The target, an actinomycete protein containing an Activator of Hsp90 ATPase homologue 1/2-like C-terminal domain, poses a problem of mixed chemistry. Its binding site, formed by strands and the adjoining helices and loops, intersperses small nonpolar side chains with many arginines. A binder must cover this surface while paying for the water it strips from charged groups. The starting design is a helical minibinder of 87 residues.

Target sequence: MSETGKSHEVSKQVGRTKGAGWQIGVSKTIDRPVEEVWDFVTSPAGVAIWLGEGVTVLTAKGTGYQTTDGTHGELRSYRDLDRIRLTWQPPDWSHDTTLQLAVSPTGSGRARLVMHQERLADATEREQQRRHWQGVVTALAAAITAD

Starting binder sequence: NNLSPEAKRLLRELMKRLAKMDKVLEILENLNLDPKFMQKVEQIFVLAVFLRAYVDDGDMSAEEALKRFEEYEKMYYDAIEDYIKSQ

Computed backbone of the complex, before any changes:
């Protein structure tokens, strides 16, 4: 039997899971230690890049936030030097999503920055958001390594 | 947290296997492979990464997380095997 059918099933299932809706994930390896990456992504400058302007440090679970452009949500979990989970709904959307950001050490004193989003409405929204978050992790990496 | 000893054990097993996937991903990243292939395996890896968070937050049992993890793990290594065979 051909492996082609197996490959199609994997591609289709990767973008959609029961209970979580459509999902995406992006990552970037950054040539800096985890502490440095985490300090930046949780700083006001970092938060402005991935979440938006007008939000300060997100550490109190259950706290609502709103950016100046109208993105809003609620912090669901925060583990220092590990991960942030929050709901995320930009202006003019009729539904929220769950957005997660994490950092972990990888080889040679580097860090892996990961972002994940779930409860996307369909494949079109999923691809649009994947491009967005890929741009975000690229921008975060550039900002972290510029200094 | 409120996780049972068994749930903690299952999560430790998940995390060990995830660390192996991470090492493989790091190797693949250093090989300058096809970008569409890399995007696919990266996405599967990230989905697997966040299963622990669902358990920690009470949204998923450790048993369900490990079951889902094994599905992602299989997809990940199958995608790599398929790519290698296509080269």
């Amino acid at each position: 039997m051909s492996e082609t059918g197996k490959s199609h099933e994997v591609s289709k299932q990767v973008g959609r899971t029961k209970g979580a809706g459509w999902q995406i994930g992006v990552s970037k390896t950054i040539d800096r230690p985890v502490e440095e990456v985490w300090d930046f992504v949780t700083s006001p400058a970092g938060v402005a890049i991935w979440l938006g302007e007008g939000v300060t440090v997100l550490t109190a679970k259950g706290t609502g936030y709103q950016t100046t452009d109208g993105t809003h949500g609620e912090l669901r979990s925060y583990r220092d030097l590990d991960r942030i989970r929050l709901t995320w709904q930009p202006p003019d959307w009729s539904h929220d999503t769950t957005l997660q950001l994490a950092v972990s050490p990888t080889g040679s004193g580097r860090a892996r920055l990961v972002m994940h989003q779930e409860r996307l409405a369909d494949a079109t929204e999923r691809e649009q958001q994947r491009r967005h978050w890929q741009g975000v992790v690229t921008a975060l990496a550039a900002a972290i390594t510029a200094d | 947290n409120n996780l049972s000893p068994e749930a903690k054990r299952l999560l430790r097993e998940l995390m060990k296997r995830l660390a192996k996937m991470d090492k493989v991903l790091e190797i693949l990243e250093n090989l300058n492979l096809d970008p569409k292939f890399m995007q696919k395996v990266e996405q599967i890896f990230v989905l697997a990464v966040f299963l622990r968070a669902y358990v920690d937050d009470g949204d998923m049992s450790a048993e369900e997380a490990l079951k889902r993890f094994e599905e992602y793990e299989k997809m990940y290594y199958d995608a790599i095997e398929d790519y290698i065979k296509s080269q």

All structures and binding outcomes here are computational predictions, and none has been measured. Each variant carries substitutions in the binder and is compared with the baseline, the best design up to that point.

## Variant 1: R52D

R52, on binder helix 2, forms a salt bridge with target D82 but lies near the like charge of target R83. Predicted engagement of the target by the R52D variant wanes. The aspartate pairs with R83 instead, which apparently does not repay the loss of the D82 bridge.

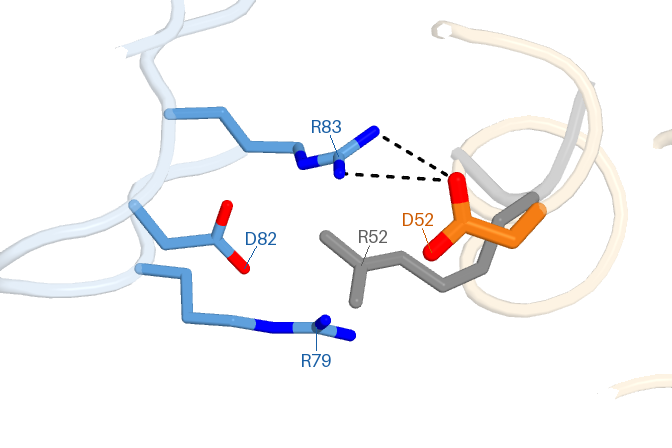
R52D beside target R79, D82 and R83, with the old side chain gray, the new one orange and target residues blue. In every panel, a dashed line is a polar contact in that particular model; the text counts only contacts that most of the models share.

## Variant 2: Q43K

Q43, on helix 2, rests against target V14 and hydrogen-bonds to target R126. The binder bearing Q43K is predicted to stick less well than the baseline. Both contacts disappear and the binder shifts, probably because the lysine brings a positive charge close to R126.

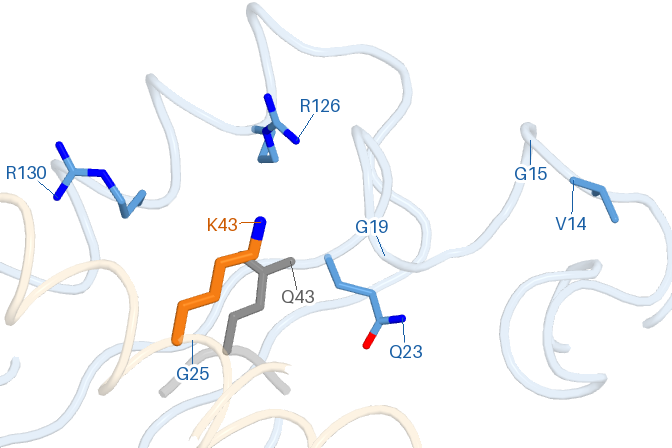
Q43K among target residues including V14, Q23, R126 and R130.

## Variant 3: Q39D

Q39, on helix 2, lies against target R130 and hydrogen-bonds to it. It would seem that Q39D leaves computed affinity where it was. The aspartate forms a salt bridge with R130, but binder Q43 loses contact with target V14, so gains and losses may cancel.

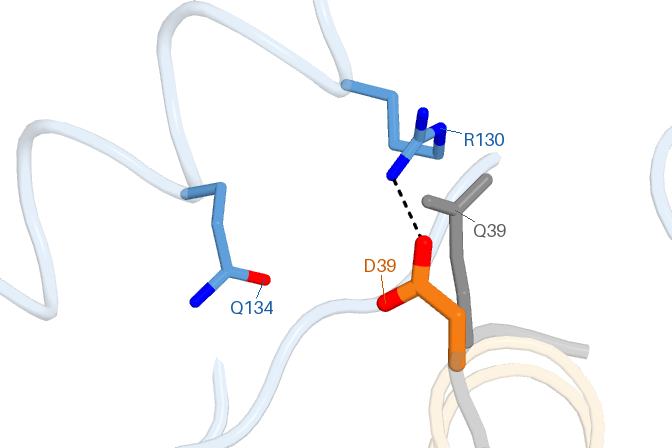
Q39D with target R130 and Q134.

## Variant 4: Y54H

Y54, on helix 2, leans on target R85 and hydrogen-bonds to target E118. With Y54H in place, modelled binding stays level. Histidine hydrogen-bonds to both residues, which suggests that either polar ring can serve here.

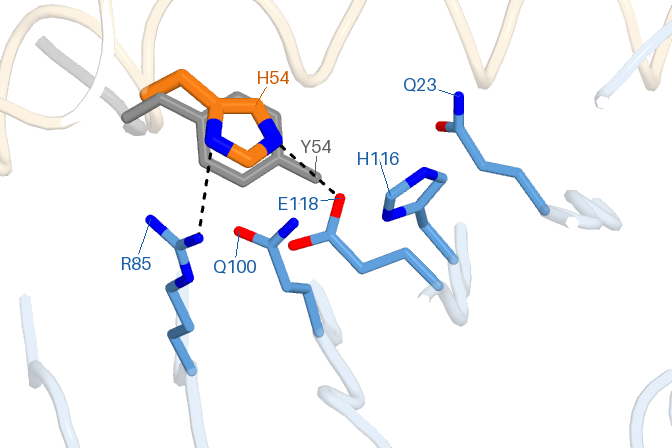
Y54H with target Q23, R85, Q100, H116 and E118.

## Variant 5: Q39E and D57L

On helix 2, Q39 hydrogen-bonds to target R130, and D57 forms a salt bridge with target R85. Engagement by the Q39E and D57L variant weakens in the prediction. E39 pairs with R130, whereas L57 makes only nonpolar contact with R85, and binder D59 also loses its bridge to that arginine. Depriving R85 of these partners is a plausible cause, although neither substitution is tested alone.

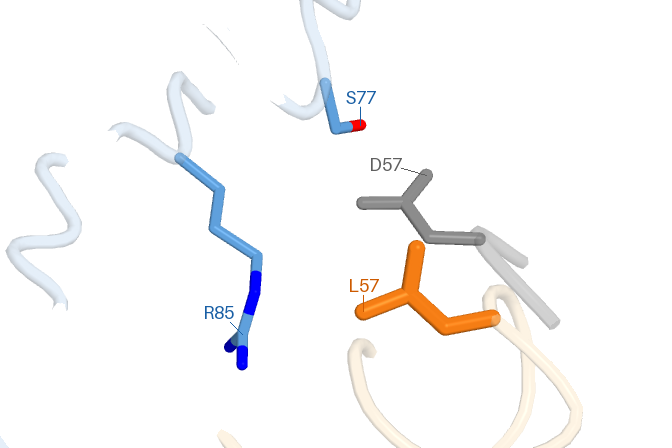
D57L with target S77 and R85.

## Variant 6: D57R

D57R reverses the charge of the same partner of target R85. This binder is expected to hold the target less well than the baseline. The arginine reaches target E118 but presses against R85, while binder E42, V46 and R52 each lose a contact. Repulsion is a likely cause, and both replacements of D57 are consistent with a preference for an acid.

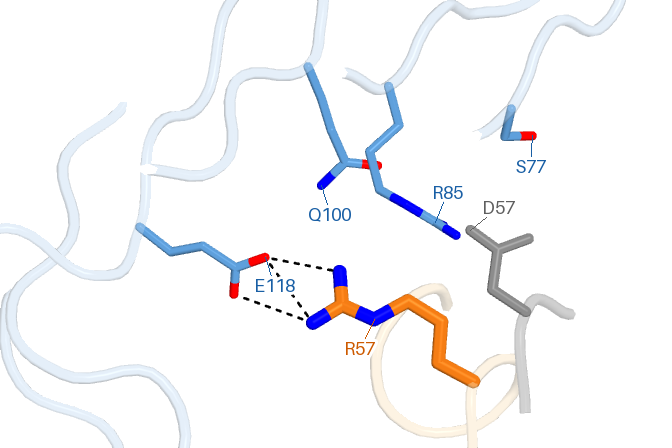
D57R with target S77, R85, Q100 and E118.

## Variant 7: Q43F

Q43F puts an aromatic ring in place of the glutamine that touches target V14 and hydrogen-bonds to target R126. The substitution appears to leave predicted affinity higher. Phenylalanine lies across target V14, G15, Q23 and I24. Burying this uncharged patch probably outweighs the lost hydrogen bonds, including that of binder Q39 to target R130, without the repulsion that lysine meets. Q43F joins the baseline.

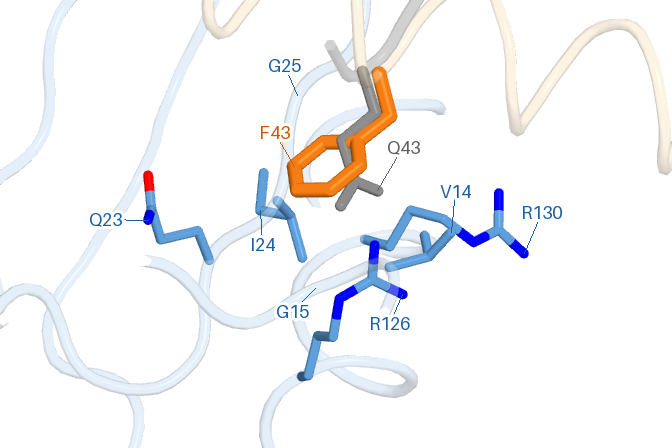
Q43F among target residues including V14, G15, Q23 and I24.

## Variant 8: L25D

L25, on helix 1, lies against target R112. With L25D in place, computed binding falls. The aspartate keeps that contact and adds a salt bridge, but binder E29 loses its own bridge to R112. The exchange seems merely to move an ion pair while sacrificing nonpolar surface.

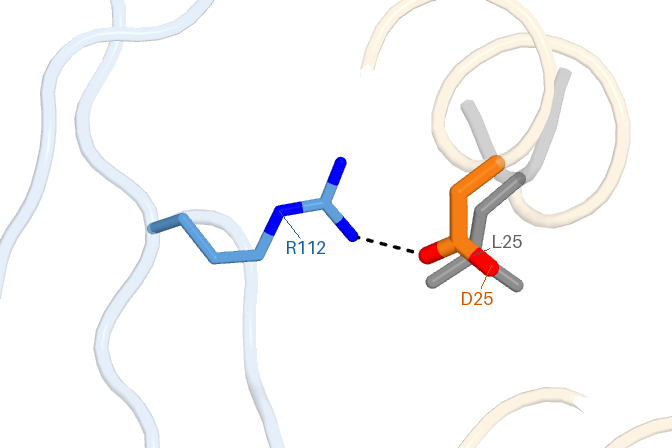
L25D with target R112.

## Variant 9: E71I

E71, on helix 3, has no lasting contact with the target. Modelled engagement by the E71I variant persists essentially unchanged. Isoleucine likewise finds no partner, which probably explains the indifference, and new hydrogen bonds from helix 1 bring no evident benefit.

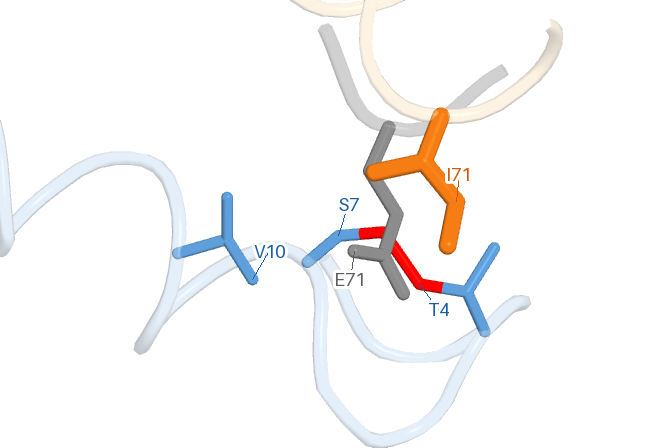
E71I with target T4, S7 and V10.

## Variant 10: E29K

E29, on helix 1, forms a salt bridge with target R112. The binder bearing E29K is predicted to stick about as well as the baseline. Lysine sits near the like charge of R112 but hydrogen-bonds to target S27. New hydrogen bonds from binder D22 and E26, to target R112 and T29 respectively, may also offset the lost bridge.

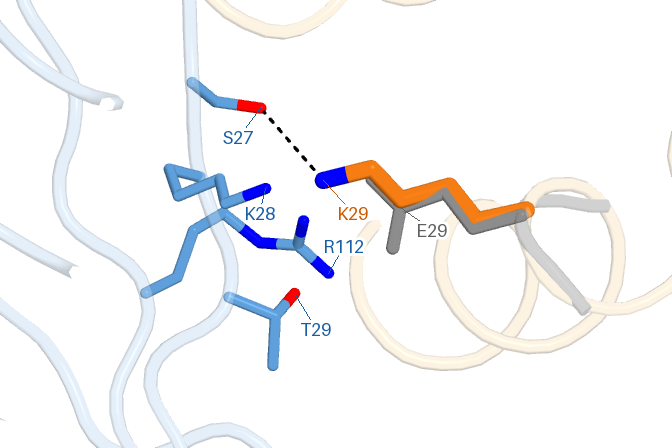
E29K with target S27, K28, T29 and R112.

## Variant 11: E26S

E26, on helix 1, pairs with target R110. It would seem that E26S leaves modelled affinity higher. Serine gives up the salt bridge and hydrogen-bonds to target T106 and R112. A short polar side chain may fit against this strand surface at less cost than a long, flexible acid. E26S joins Q43F in the baseline.

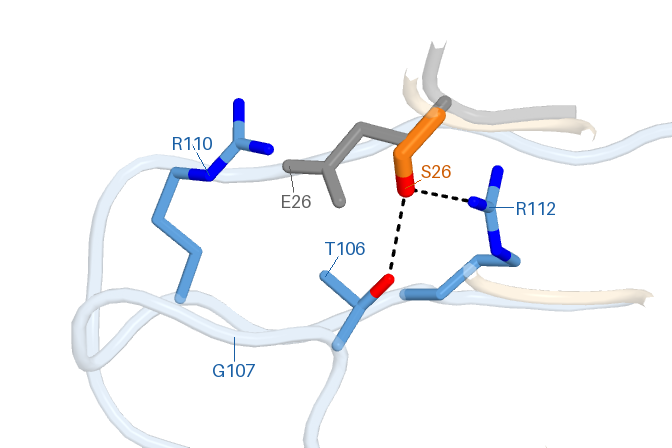
E26S with target T106, G107, R110 and R112.

## Variant 12: R68K and E71K

Neither R68 nor E71, both on helix 3, touches the target consistently. With R68K and E71K in place, predicted binding stays level. K68 remains unengaged and K71 only grazes target V10, presumably too lightly to matter.

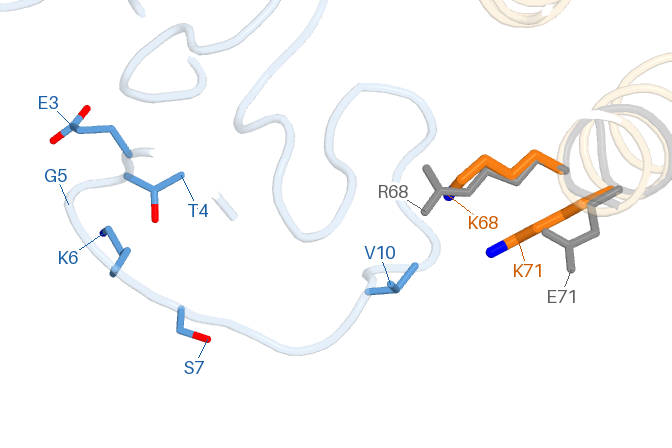
R68K and E71K with target residues including E3, K6, S7 and V10.

## Variant 13: D22Y and G58T

D22, on helix 1, touches and hydrogen-bonds to target T106 and pairs with target R112, while G58, in a binder loop, has no stable contact. Computed engagement by the D22Y and G58T variant drops sharply. Y22 lies against T106 and R112 and hydrogen-bonds to target T29, but the binder shifts and its S26 loses both hydrogen bonds. Added bulk and lost charge at position 22 offer a likely explanation. T58 makes no lasting contact, yet it could strain the loop, so the effects cannot be separated.

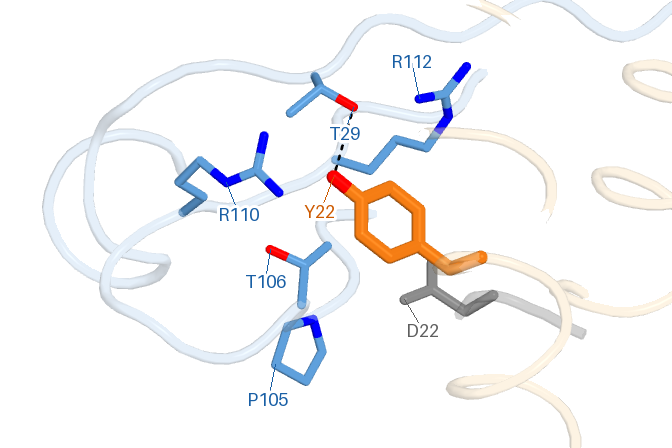
D22Y with target T29, P105, T106, R110 and R112.

## Variant 14: S26N

S26N enlarges the binder serine that hydrogen-bonds to target T106 and R112. This binder is expected to hold about as well as the baseline. Asparagine hydrogen-bonds to T106, including its backbone, and to target R110, supporting the inference that a compact, neutral polar residue suits the position. The baseline keeps serine.

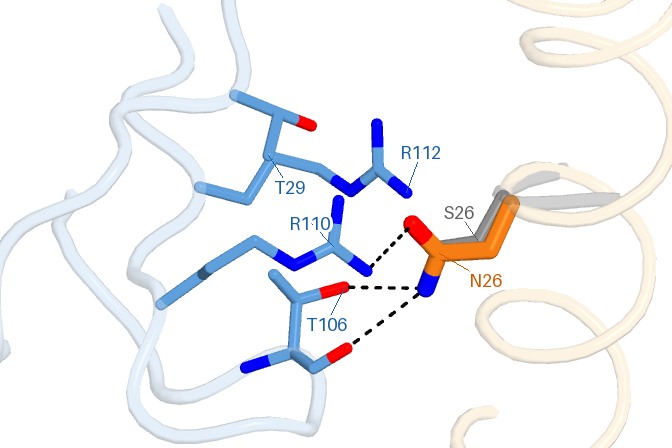
S26N with target T29, T106, R110 and R112.

## Variant 15: E42P and E71K

E42, on helix 2, rests on target V26 and S27 and hydrogen-bonds to the latter, while binder E71 has no regular partner. Together, E42P and E71K seem to leave computed affinity where it was. Proline only brushes S27, and K71 forms no lasting contact. The contacts do not explain why these losses are tolerated.

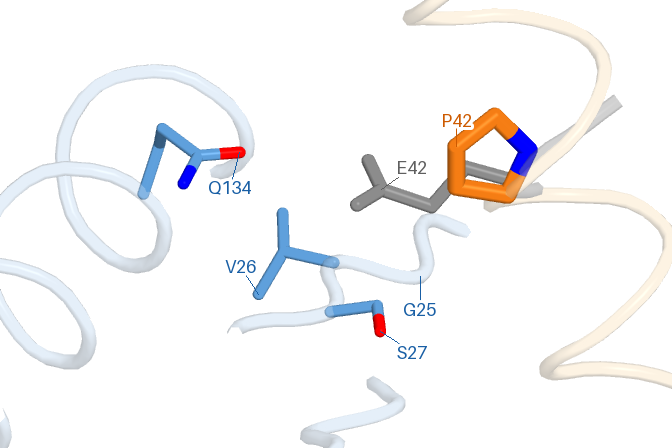
E42P with target G25, V26, S27 and Q134.

## Variant 16: E42V and D56E

Binder E42 contacts target V26 and S27, and D56, farther along helix 2, lies against target R79 and R83 and forms salt bridges with both. With E42V and D56E in place, predicted binding rises. Valine retains the packing without the hydrogen bonds, and E56 keeps both bridges despite approaching target D82. Elsewhere, binder F43, D57 and Y72 gain contacts with target S11, R83 and V14 respectively, while binder Y54 loses its bond to target E118. Cheaper burial of valine and the longer reach of glutamate may each contribute, but neither is isolated. Both enter the baseline.

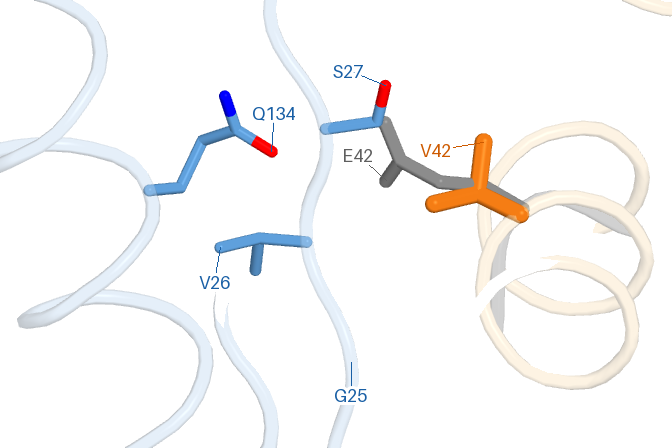
E42V with target G25, V26, S27 and Q134.

## The resulting interface

The best design combines E26S, E42V, Q43F and D56E. It is predicted to bind far better than the starting design, and its interface is modelled with confidence.

Final binder sequence: NNLSPEAKRLLRELMKRLAKMDKVLSILENLNLDPKFMQKVVFIFVLAVFLRAYVEDGDMSAEEALKRFEEYEKMYYDAIEDYIKSQ

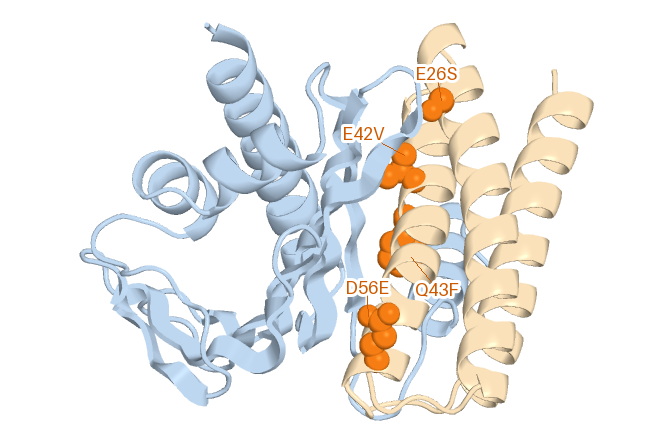
The final complex, with the target pale blue, the binder pale orange and the side chains that differ from the start as orange spheres.

The predictions favor a nonpolar center on binder helix 2, with an aromatic ring at position 43 against target Q23 and I24. Binder V46 and F50 cover target V114 and H116, although neither is varied, and position 42 does not need an acid. Farther along the helix, acids at 56 and 57 meet target R79, R83 and R85, while arginine at 52 pairs with target D82. On helix 1, the favored arrangement around target T106 and R112 is aspartate at 22, leucine at 25 and a small, neutral hydrogen-bonding residue at 26.

The predictions disfavor positive charge at binder positions 43 and 57 and, less certainly, a bulky ring at 22. Positions 29, 39, 54, 68 and 71 show some tolerance. Despite the target's many arginines, a new salt bridge is not favored for its own sake, and aspartate is best avoided at 25 and 52, where it displaces an existing interaction.